Minibinder design against a Puniceicoccales arsenate reductase family protein

The site on this arsenate reductase family protein mixes two kinds of chemistry. Its strands expose hydrophobic and aromatic side chains that a binder can cover, while the surrounding loops and helices carry charges of both signs. A binder has to fit the first group without leaving the second poorly paired.

Target sequence: MKQEGNYSGETKGIVSLYGKAGCQGNARQVKQLKSAGYVVQFIDLLSRKLEASELTKFTSDRPLHDCVNQRAPLITSGEFDPSTLDEDDLLQAMVENPILIKRPLLFYRGHFACGFDHPLVEQLLGETPPELGCQKHDACNHN

Starting minibinder, 86 residues: MMEVEVREREDYLLLIIRLDDYTVRVLIPKFPTPRNRGVFYRIDDDDDWVFVPEGDLDELRRNDRLRGALEIIRRYLRLLRRRRRR

Backbone model:
């Protein structure tokens, strides 16, 4: 494996990924980002409890209810229904029970994101020119 | 004496610390959040960067290959903290 050019140590930058230790999905996401050329800092969301002011940085560009981990056992069991809470109460519940937070949370060069489906991830993993007609004949040919 | 090259990029400083038999590369984030301060290091051609939280930097003294770099790492961390306050 090598590709190394060793003249560098240069990277596309540092991505902080807040996830759950042991989660195979978050581990795969870390590997994807590393393969794209980033240095990834993994942060265990459950042990590094965020304050509310920190969490809102990641969630503020979308409705807070869209930043809830709907697969959290509390929700799937019916014990907790986030749709009944206003955003202040929901935010507090997520701070108290980080398993409720949709993973991963991401930070890159001043940009915060919640979820691997966030547009930031498309930017990080690369852009494919969609319909310019690929110059490589074996890749794509809308011609 | 070891040689230190510093390269600055948008979100990190890269320290290239050349020692007698090997090189230690250190990435220092320029804009960490308060809870994730620290550095990444890589020795020679290792495949991955290893993250060391700022509170654990003294642990580098246990690694014979990183011990010589620790004072340099601390110097640049202090420099970045001063620049951030301005």
């Amino acid at each position: 494996m090598k590709q190394e050019g060793n003249y560098s140590g240069e990277t596309k930058g540092i991505v902080s990924l807040y996830g759950k230790a042991g989660c195979q999905g978050n581990a795969r996401q870390v590997k994807q980002l590393k393969s794209a050329g980033y240095v990834v800092q993994f942060i265990d969301l459950l042990s590094r409890k965020l304050e509310a002011s920190e969490l809102t940085k990641f969630t503020s560009d979308r409705p807070l209810h869209d930043c809830v981990n709907q697969r959290a056992p509390l929700i799937t069991s019916g014990e907790f229904d986030p749709s009944t809470l206003d955003e202040d109460d929901l935010l507090q519940a997520m701070v108290e029970n980080p398993i409720l937070i949709k993973r991963p949370l991401l930070f890159y060069r001043g940009h915060f994101a919640c979820g691997f489906d966030h547009p930031l991830v498309e930017q990080l993993l690369g852009e494919t020119p969609p319909e310019l007609g690929c110059q490589k004949h074996d890749a794509c040919n809308h011609n | 004496m070891m040689e230190v090259e510093v390269r600055e990029r948008e979100d990190y400083l890269l320290l290239i610390i050349r020692l007698d038999d090997y090189t230690v590369r250190v990435l220092i984030p320029k804009f960490p959040t308060p809870r994730n301060r620290g550095v990444f290091y890589r020795i020679d051609d290792d495949d991955d960067w290893v993250f060391v939280p700022e509170g654990d930097l003294d642990e580098l003294r246990r690694n014979d290959r990183l011990r010589g770099a620790l004072e340099i790492i601390r110097r640049y961390l202090r420099l970045l903290r001063r620049r951030r306050r301005r």

All structures here are computed, and each effect comes from comparing predicted interfaces rather than from measurement. Each mutant is made from, and compared with, the best design so far, called the template. Mutations are always in the binder.

Mutant 1. R25F replaces an arginine on the binder's third strand that only grazes the target's Ser8 and Gly9. The predicted change in binding is essentially none. Phe25 lies against target Tyr7, Ser8 and Gly9, but covering this mostly polar loop seems to add little. The template keeps Arg25.

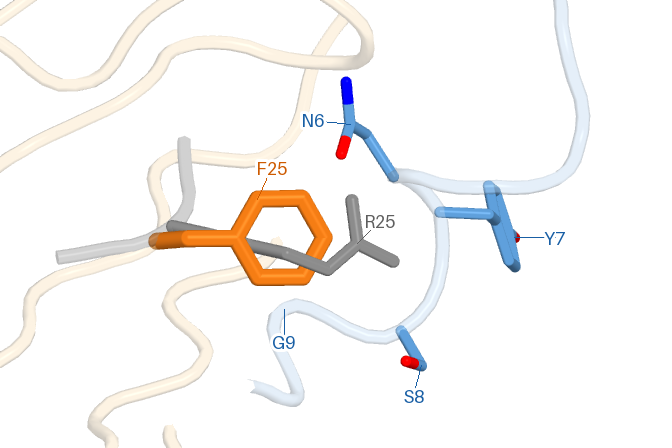
R25F beside target Asn6, Tyr7, Ser8 and Gly9, with the old side chain in gray, the new one in orange and target residues in blue. Here and below, any dashes link polar atoms that lie close in one sampled model; the discussion ignores those that don't recur across predictions.

Mutant 2. F51L changes a phenylalanine on the fifth strand that rests on the target's Gln41. In this variant, the modelled interaction with the target is weakened. Leucine still reaches Gln41, so the contact partners do not explain the loss, though a flat ring may cover the glutamine better or support the binder's own sheet. Phe51 stays.

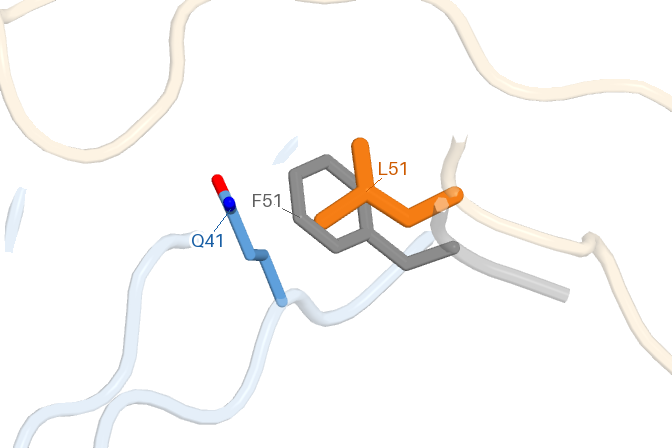
F51L next to target Gln41.

Mutant 3. Consider D48E, in a binder loop where the aspartate forms a salt bridge with the target's Lys34. Relative to the template, predicted affinity is neither raised nor lowered. Glutamate makes the same bridge, and the flexible lysine probably accommodates the extra methylene. The template retains Asp48.

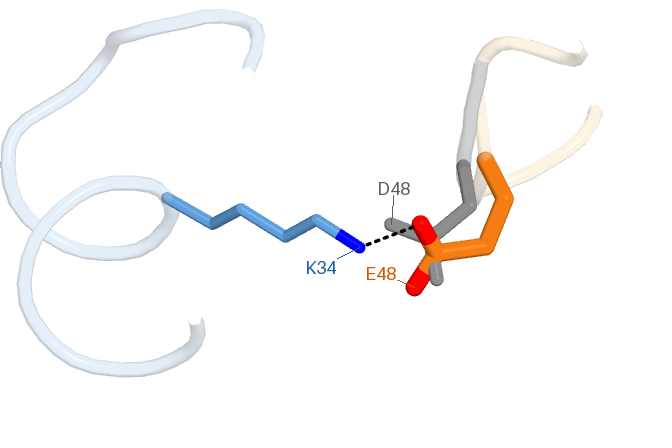
D48E next to target Lys34.

Mutant 4. The binder is changed by R35Q. This loop arginine forms a salt bridge with target Glu54 and a hydrogen bond to the Lys49 backbone, but lies near the like charge of target Arg48, to which its own backbone is hydrogen bonded. What follows for predicted binding is no net effect. Gln35 keeps that backbone bond, hydrogen bonds to target Tyr18 and Glu54, and packs against Tyr18, Ile43 and Leu50, while binder Thr33 also bonds to Tyr18. The new contacts and the relief from repulsion plausibly just offset the lost salt bridge. The mutation is not kept.

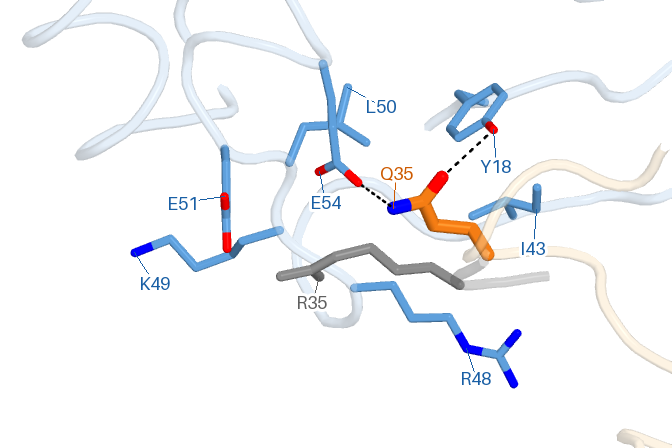
R35Q among target Tyr18, Ile43, Arg48, Lys49, Leu50 and Glu54.

Mutant 5. E10W replaces a loop glutamate that lies against the target's Arg109 and pairs with its charge. The model estimates that this diminishes binding. Tryptophan still packs on Arg109 and also reaches target Leu132, but the added nonpolar contact apparently does not pay for the missing salt bridge. Glu10 remains.

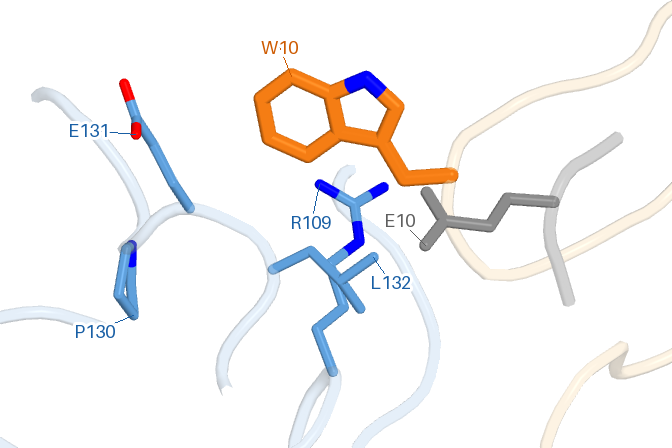
E10W with target Arg109, Pro130, Glu131 and Leu132.

Mutant 6. F40R alters the fourth strand, where the phenylalanine covers the target's Ile14, Val39 and Gln41. The predicted change in binding is a large decrease. The model cannot place this mutant on the target with confidence, so its contacts are unknown. A likely cause is the exchange of a ring for a charged group over two hydrophobic side chains, where it would shed water without finding a partner. The template keeps Phe40.

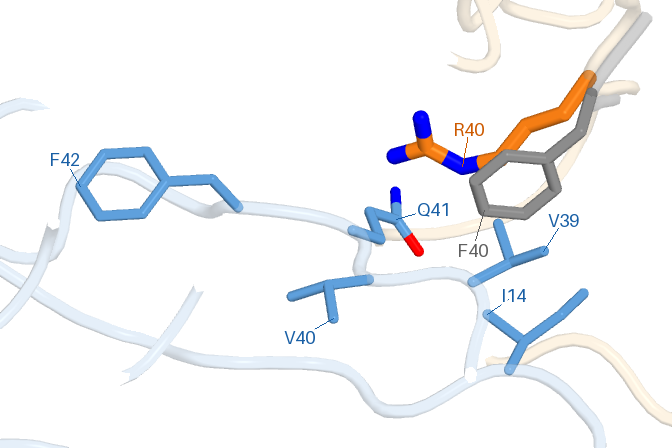
F40R with target Ile14, Val39, Val40, Gln41 and Phe42.

Mutant 7. L27F enlarges a leucine on the third strand that touches the target's Val39. In this variant, the computed interaction is greatly weakened. No reliable bound arrangement emerges. Phenylalanine is hydrophobic too, so the trouble may be shape, with a rigid ring crowding a space that leucine fits. The mutation is discarded.

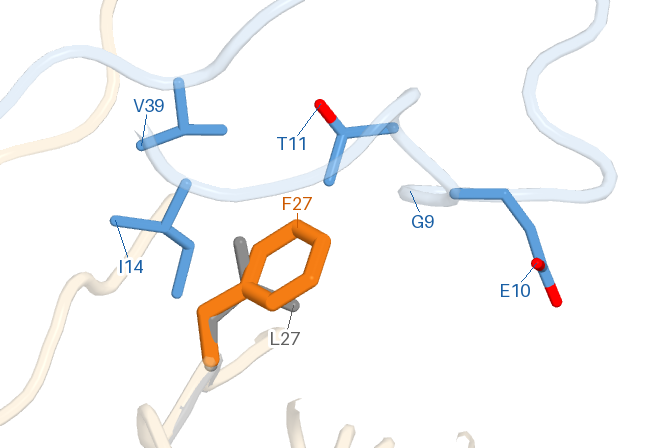
L27F laid onto the template's pose, with target Gly9, Glu10, Thr11, Ile14 and Val39.

Mutant 8. Consider L27S, which puts a small polar residue in place of the same leucine against target Val39. Predicted affinity is sharply lowered relative to the template. Again the placement of the binder is uncertain. Serine would leave a gap and set a hydroxyl beside a nonpolar surface, and together with L27F this suggests that the position needs a hydrophobic side chain of about leucine's size. Leu27 stays.

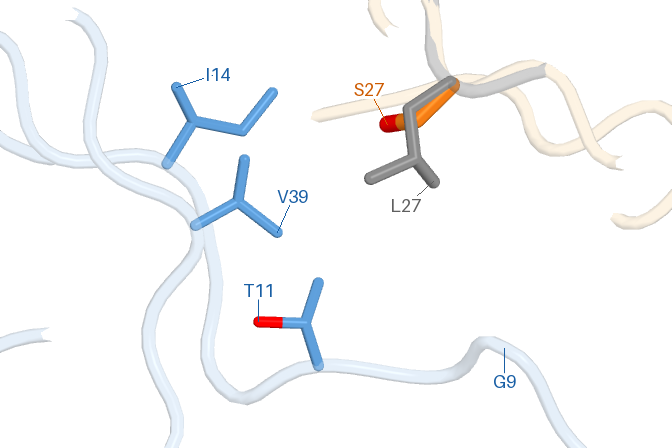
L27S laid onto the template's pose, with target Gly9, Thr11, Ile14 and Val39.

Mutant 9. The binder is changed by D44K, reversing the charge of a loop residue that has no persistent contact with the target. What follows for predicted binding is enhancement. Lys44 makes no lasting contact either, so the interface offers no direct explanation. The position lies in a run of aspartates, and a lysine might ease repulsion within that loop. This mutant becomes the template.

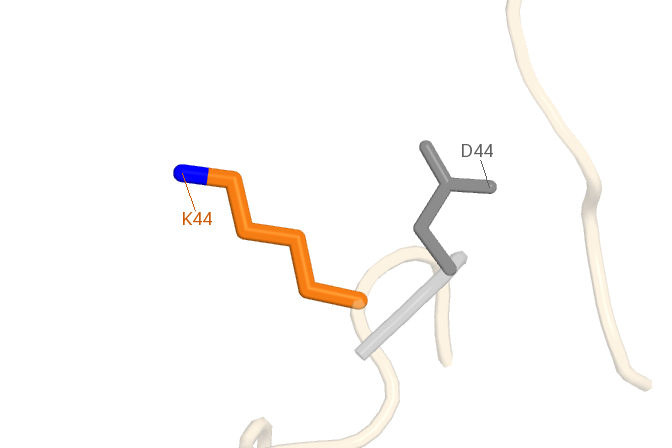
D44K, with no target residue near enough to be drawn.

Mutant 10. D11Y replaces a loop aspartate that hydrogen bonds to the backbone of target Ile14 and forms a salt bridge against Arg109. The model estimates that this greatly diminishes binding. Tyrosine keeps only the packing on Arg109, and the disturbance spreads: binder Glu10 loses its hold on Arg109, and binder Tyr12 leaves target Gly13. The small carboxylate probably helps position the whole turn. Asp11 is retained.

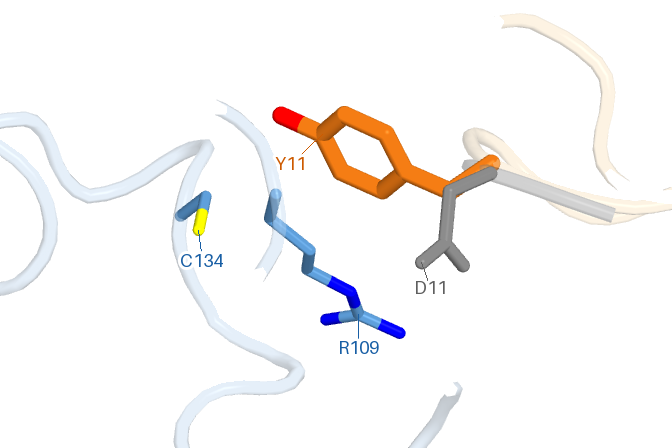
D11Y with the old binder laid onto the new pose, beside target Arg109 and Cys134.

Mutant 11. W49Y changes a loop tryptophan that lies on the target's Val39. The predicted change in binding is an increase. Tyrosine keeps that contact, and the differences appear elsewhere. Binder Leu27 now reaches target Ile14, and binder Arg35 packs on Tyr18 and makes a backbone hydrogen bond to Gln41. Meanwhile binder Pro29 leaves Ile14, and Asp11 loses its Ile14 hydrogen bond and Arg109 salt bridge. The smaller ring may let the binder settle differently, although such a mixed exchange does not clearly account for the gain. W49Y is carried forward.

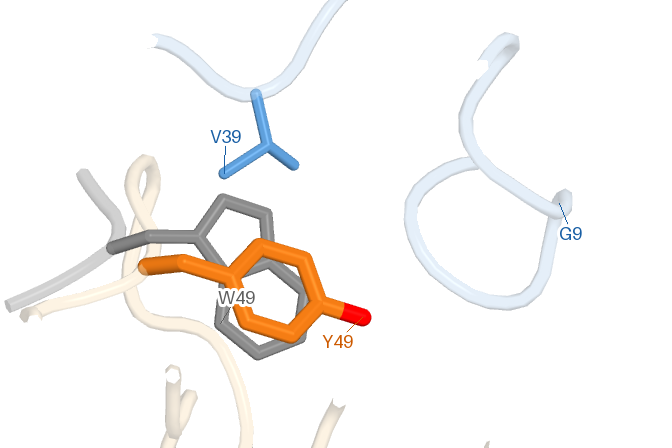
W49Y with target Gly9 and Val39.

Mutant 12. F31Y adds a hydroxyl to a loop phenylalanine that makes no consistent contact with the target. In this variant, the modelled interaction is preserved. Tyr31 just brushes target Phe107, presumably too lightly to matter. The template is unchanged.

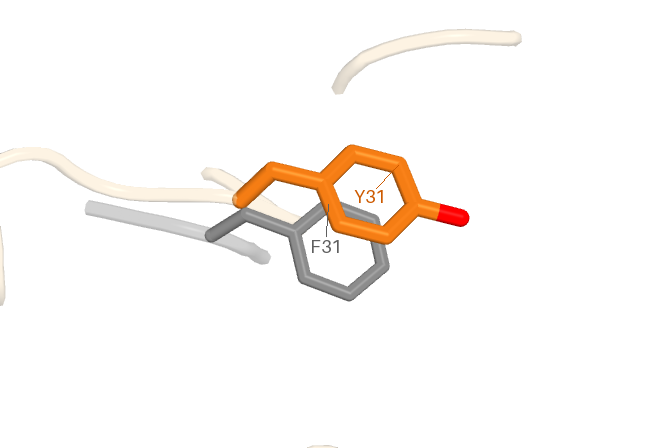
F31Y, with no target residue within drawing range.

Mutant 13. Consider R35E. In the current template, Arg35 packs on target Tyr18 and Ile43, pairs with Glu54, hydrogen bonds to the Lys49 backbone, and bonds through its own backbone to Gln41. Relative to the template, predicted affinity is raised. Glu35 keeps the packing and the Gln41 bond, adds a hydrogen bond to Tyr18, and forms a salt bridge against target Arg48, though it now sits near the like charge of Glu54. Glutamine also bonded to Tyr18, without benefit, on an earlier template, so the pairing with Arg48 is the likelier source of the gain. R35E joins the template.

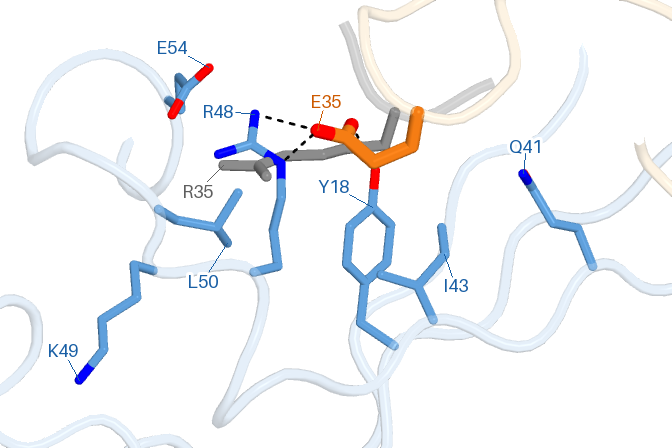
R35E among target Tyr18, Gln41, Ile43, Arg48, Lys49, Leu50 and Glu54.

Mutant 14. The binder is changed by E35F, replacing the glutamate that engages target Tyr18, Gln41, Ile43 and Arg48. What follows for predicted binding is severe impairment. Phe35 packs on Tyr18, Ile43, Arg48 and Leu50 and keeps the backbone bond to Gln41. Elsewhere, binder Asp11 and Pro29 regain target Ile14, and binder Phe51 packs on Gln41. The salt bridge and the Tyr18 hydrogen bond are gone, however, and packing seems a poor substitute among these polar groups. Glu35 stays.

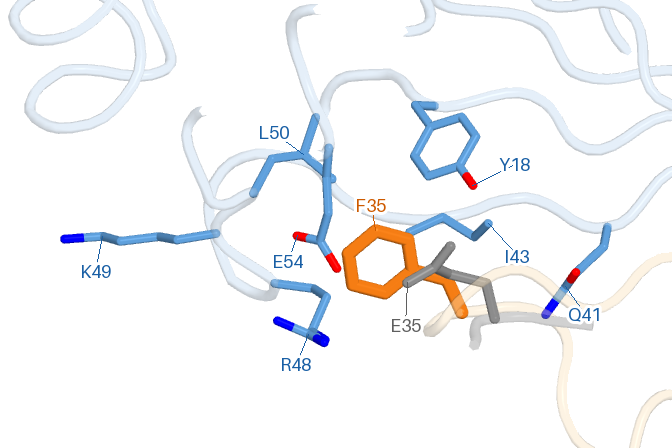
E35F among target Tyr18, Gln41, Ile43, Arg48, Lys49, Leu50 and Glu54.

Mutant 15. F31Y/P32T changes two adjacent loop residues, neither of which holds a steady contact with the target. The model estimates that the pair boosts binding. Tyr31 now packs on target Phe107, Arg109 and Gly110, Thr32 grazes Phe107, and binder Asp11 and Pro29 recover their contacts with target Ile14. Removing the proline may free the loop to lay the tyrosine down. However, P32T is not tested alone, and the neutral result for F31Y predates R35E, so neither mutation can take the credit. Both are carried forward.

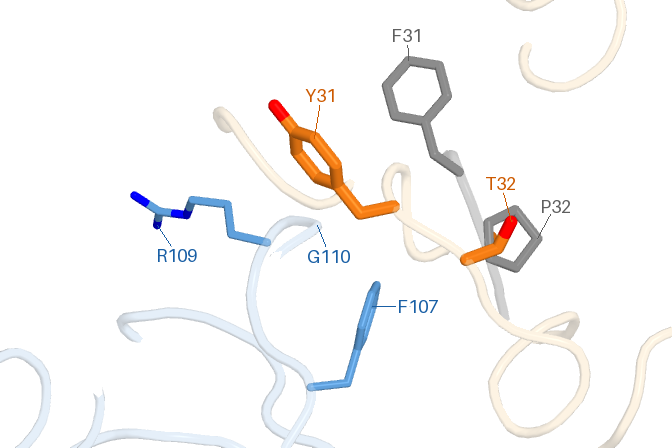
F31Y/P32T with target Phe107, Arg109 and Gly110.

Mutant 16. F40L/F51Y changes two strand residues: Phe40 covers target Ile14, Val39 and Gln41, while Phe51 now only skims Gln41. The predicted change in binding is a large decrease. Leu40 reaches only Ile14, Tyr51 packs on Gln41, and binder Leu27 loses a contact with target Thr11. Reduced coverage at position 40 would agree with the F40R result, but the two mutations are not separated here. Neither is kept.

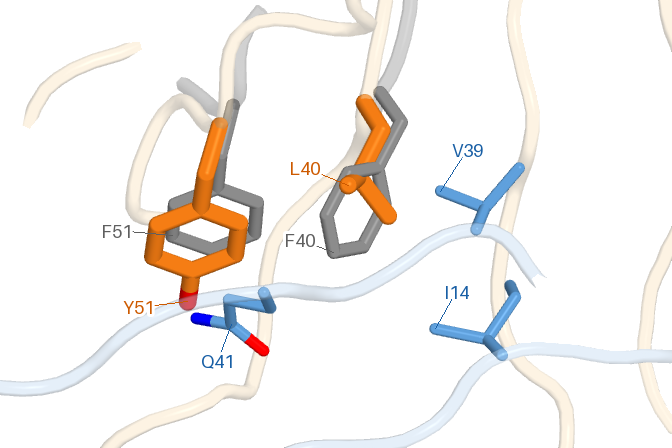
F40L/F51Y with target Ile14, Val39 and Gln41.

The best design overall is mutant 15, which carries F31Y/P32T/R35E/D44K/W49Y. It is predicted to bind far better than the starting design, and its interface is modelled with confidence.

Final sequence: MMEVEVREREDYLLLIIRLDDYTVRVLIPKYTTPENRGVFYRIKDDDDYVFVPEGDLDELRRNDRLRGALEIIRRYLRLLRRRRRR

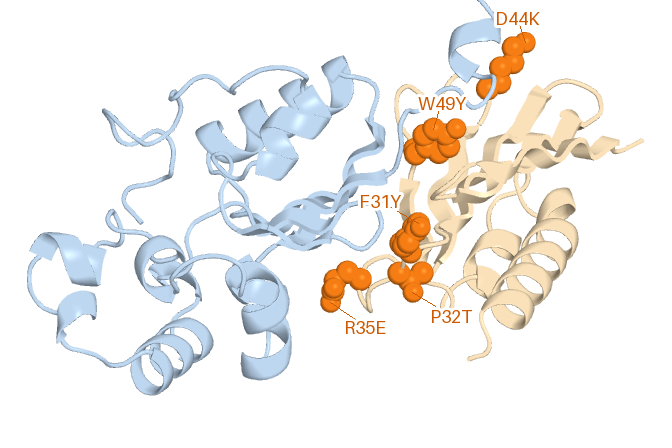
The final complex, with the target in pale blue, the binder in pale orange and side chains that differ from the start as orange spheres.

For this target, the predictions favor a closely fitted hydrophobic center over its Ile14 and Val39. On the binder, that means leucine at 27, phenylalanine at 40 and tyrosine in preference to tryptophan at 49, with phenylalanine preferred to leucine at 51. Around the center they favor acids facing the target's basic residues: Glu10 and Asp11 at Arg109, Glu35 at Arg48 and the nearby Tyr18, and either aspartate or glutamate at 48 for Lys34. The binder's Tyr31/Thr32 pair extends the interface toward target Phe107, and Lys44 is favored without a steady contact. The changes to avoid are aromatic rings in place of the acids at 10, 11 and 35, a positive charge at 40, and a much bulkier or a small polar residue at 27. Extra packing does not appear to make up for a lost salt bridge at these acidic positions.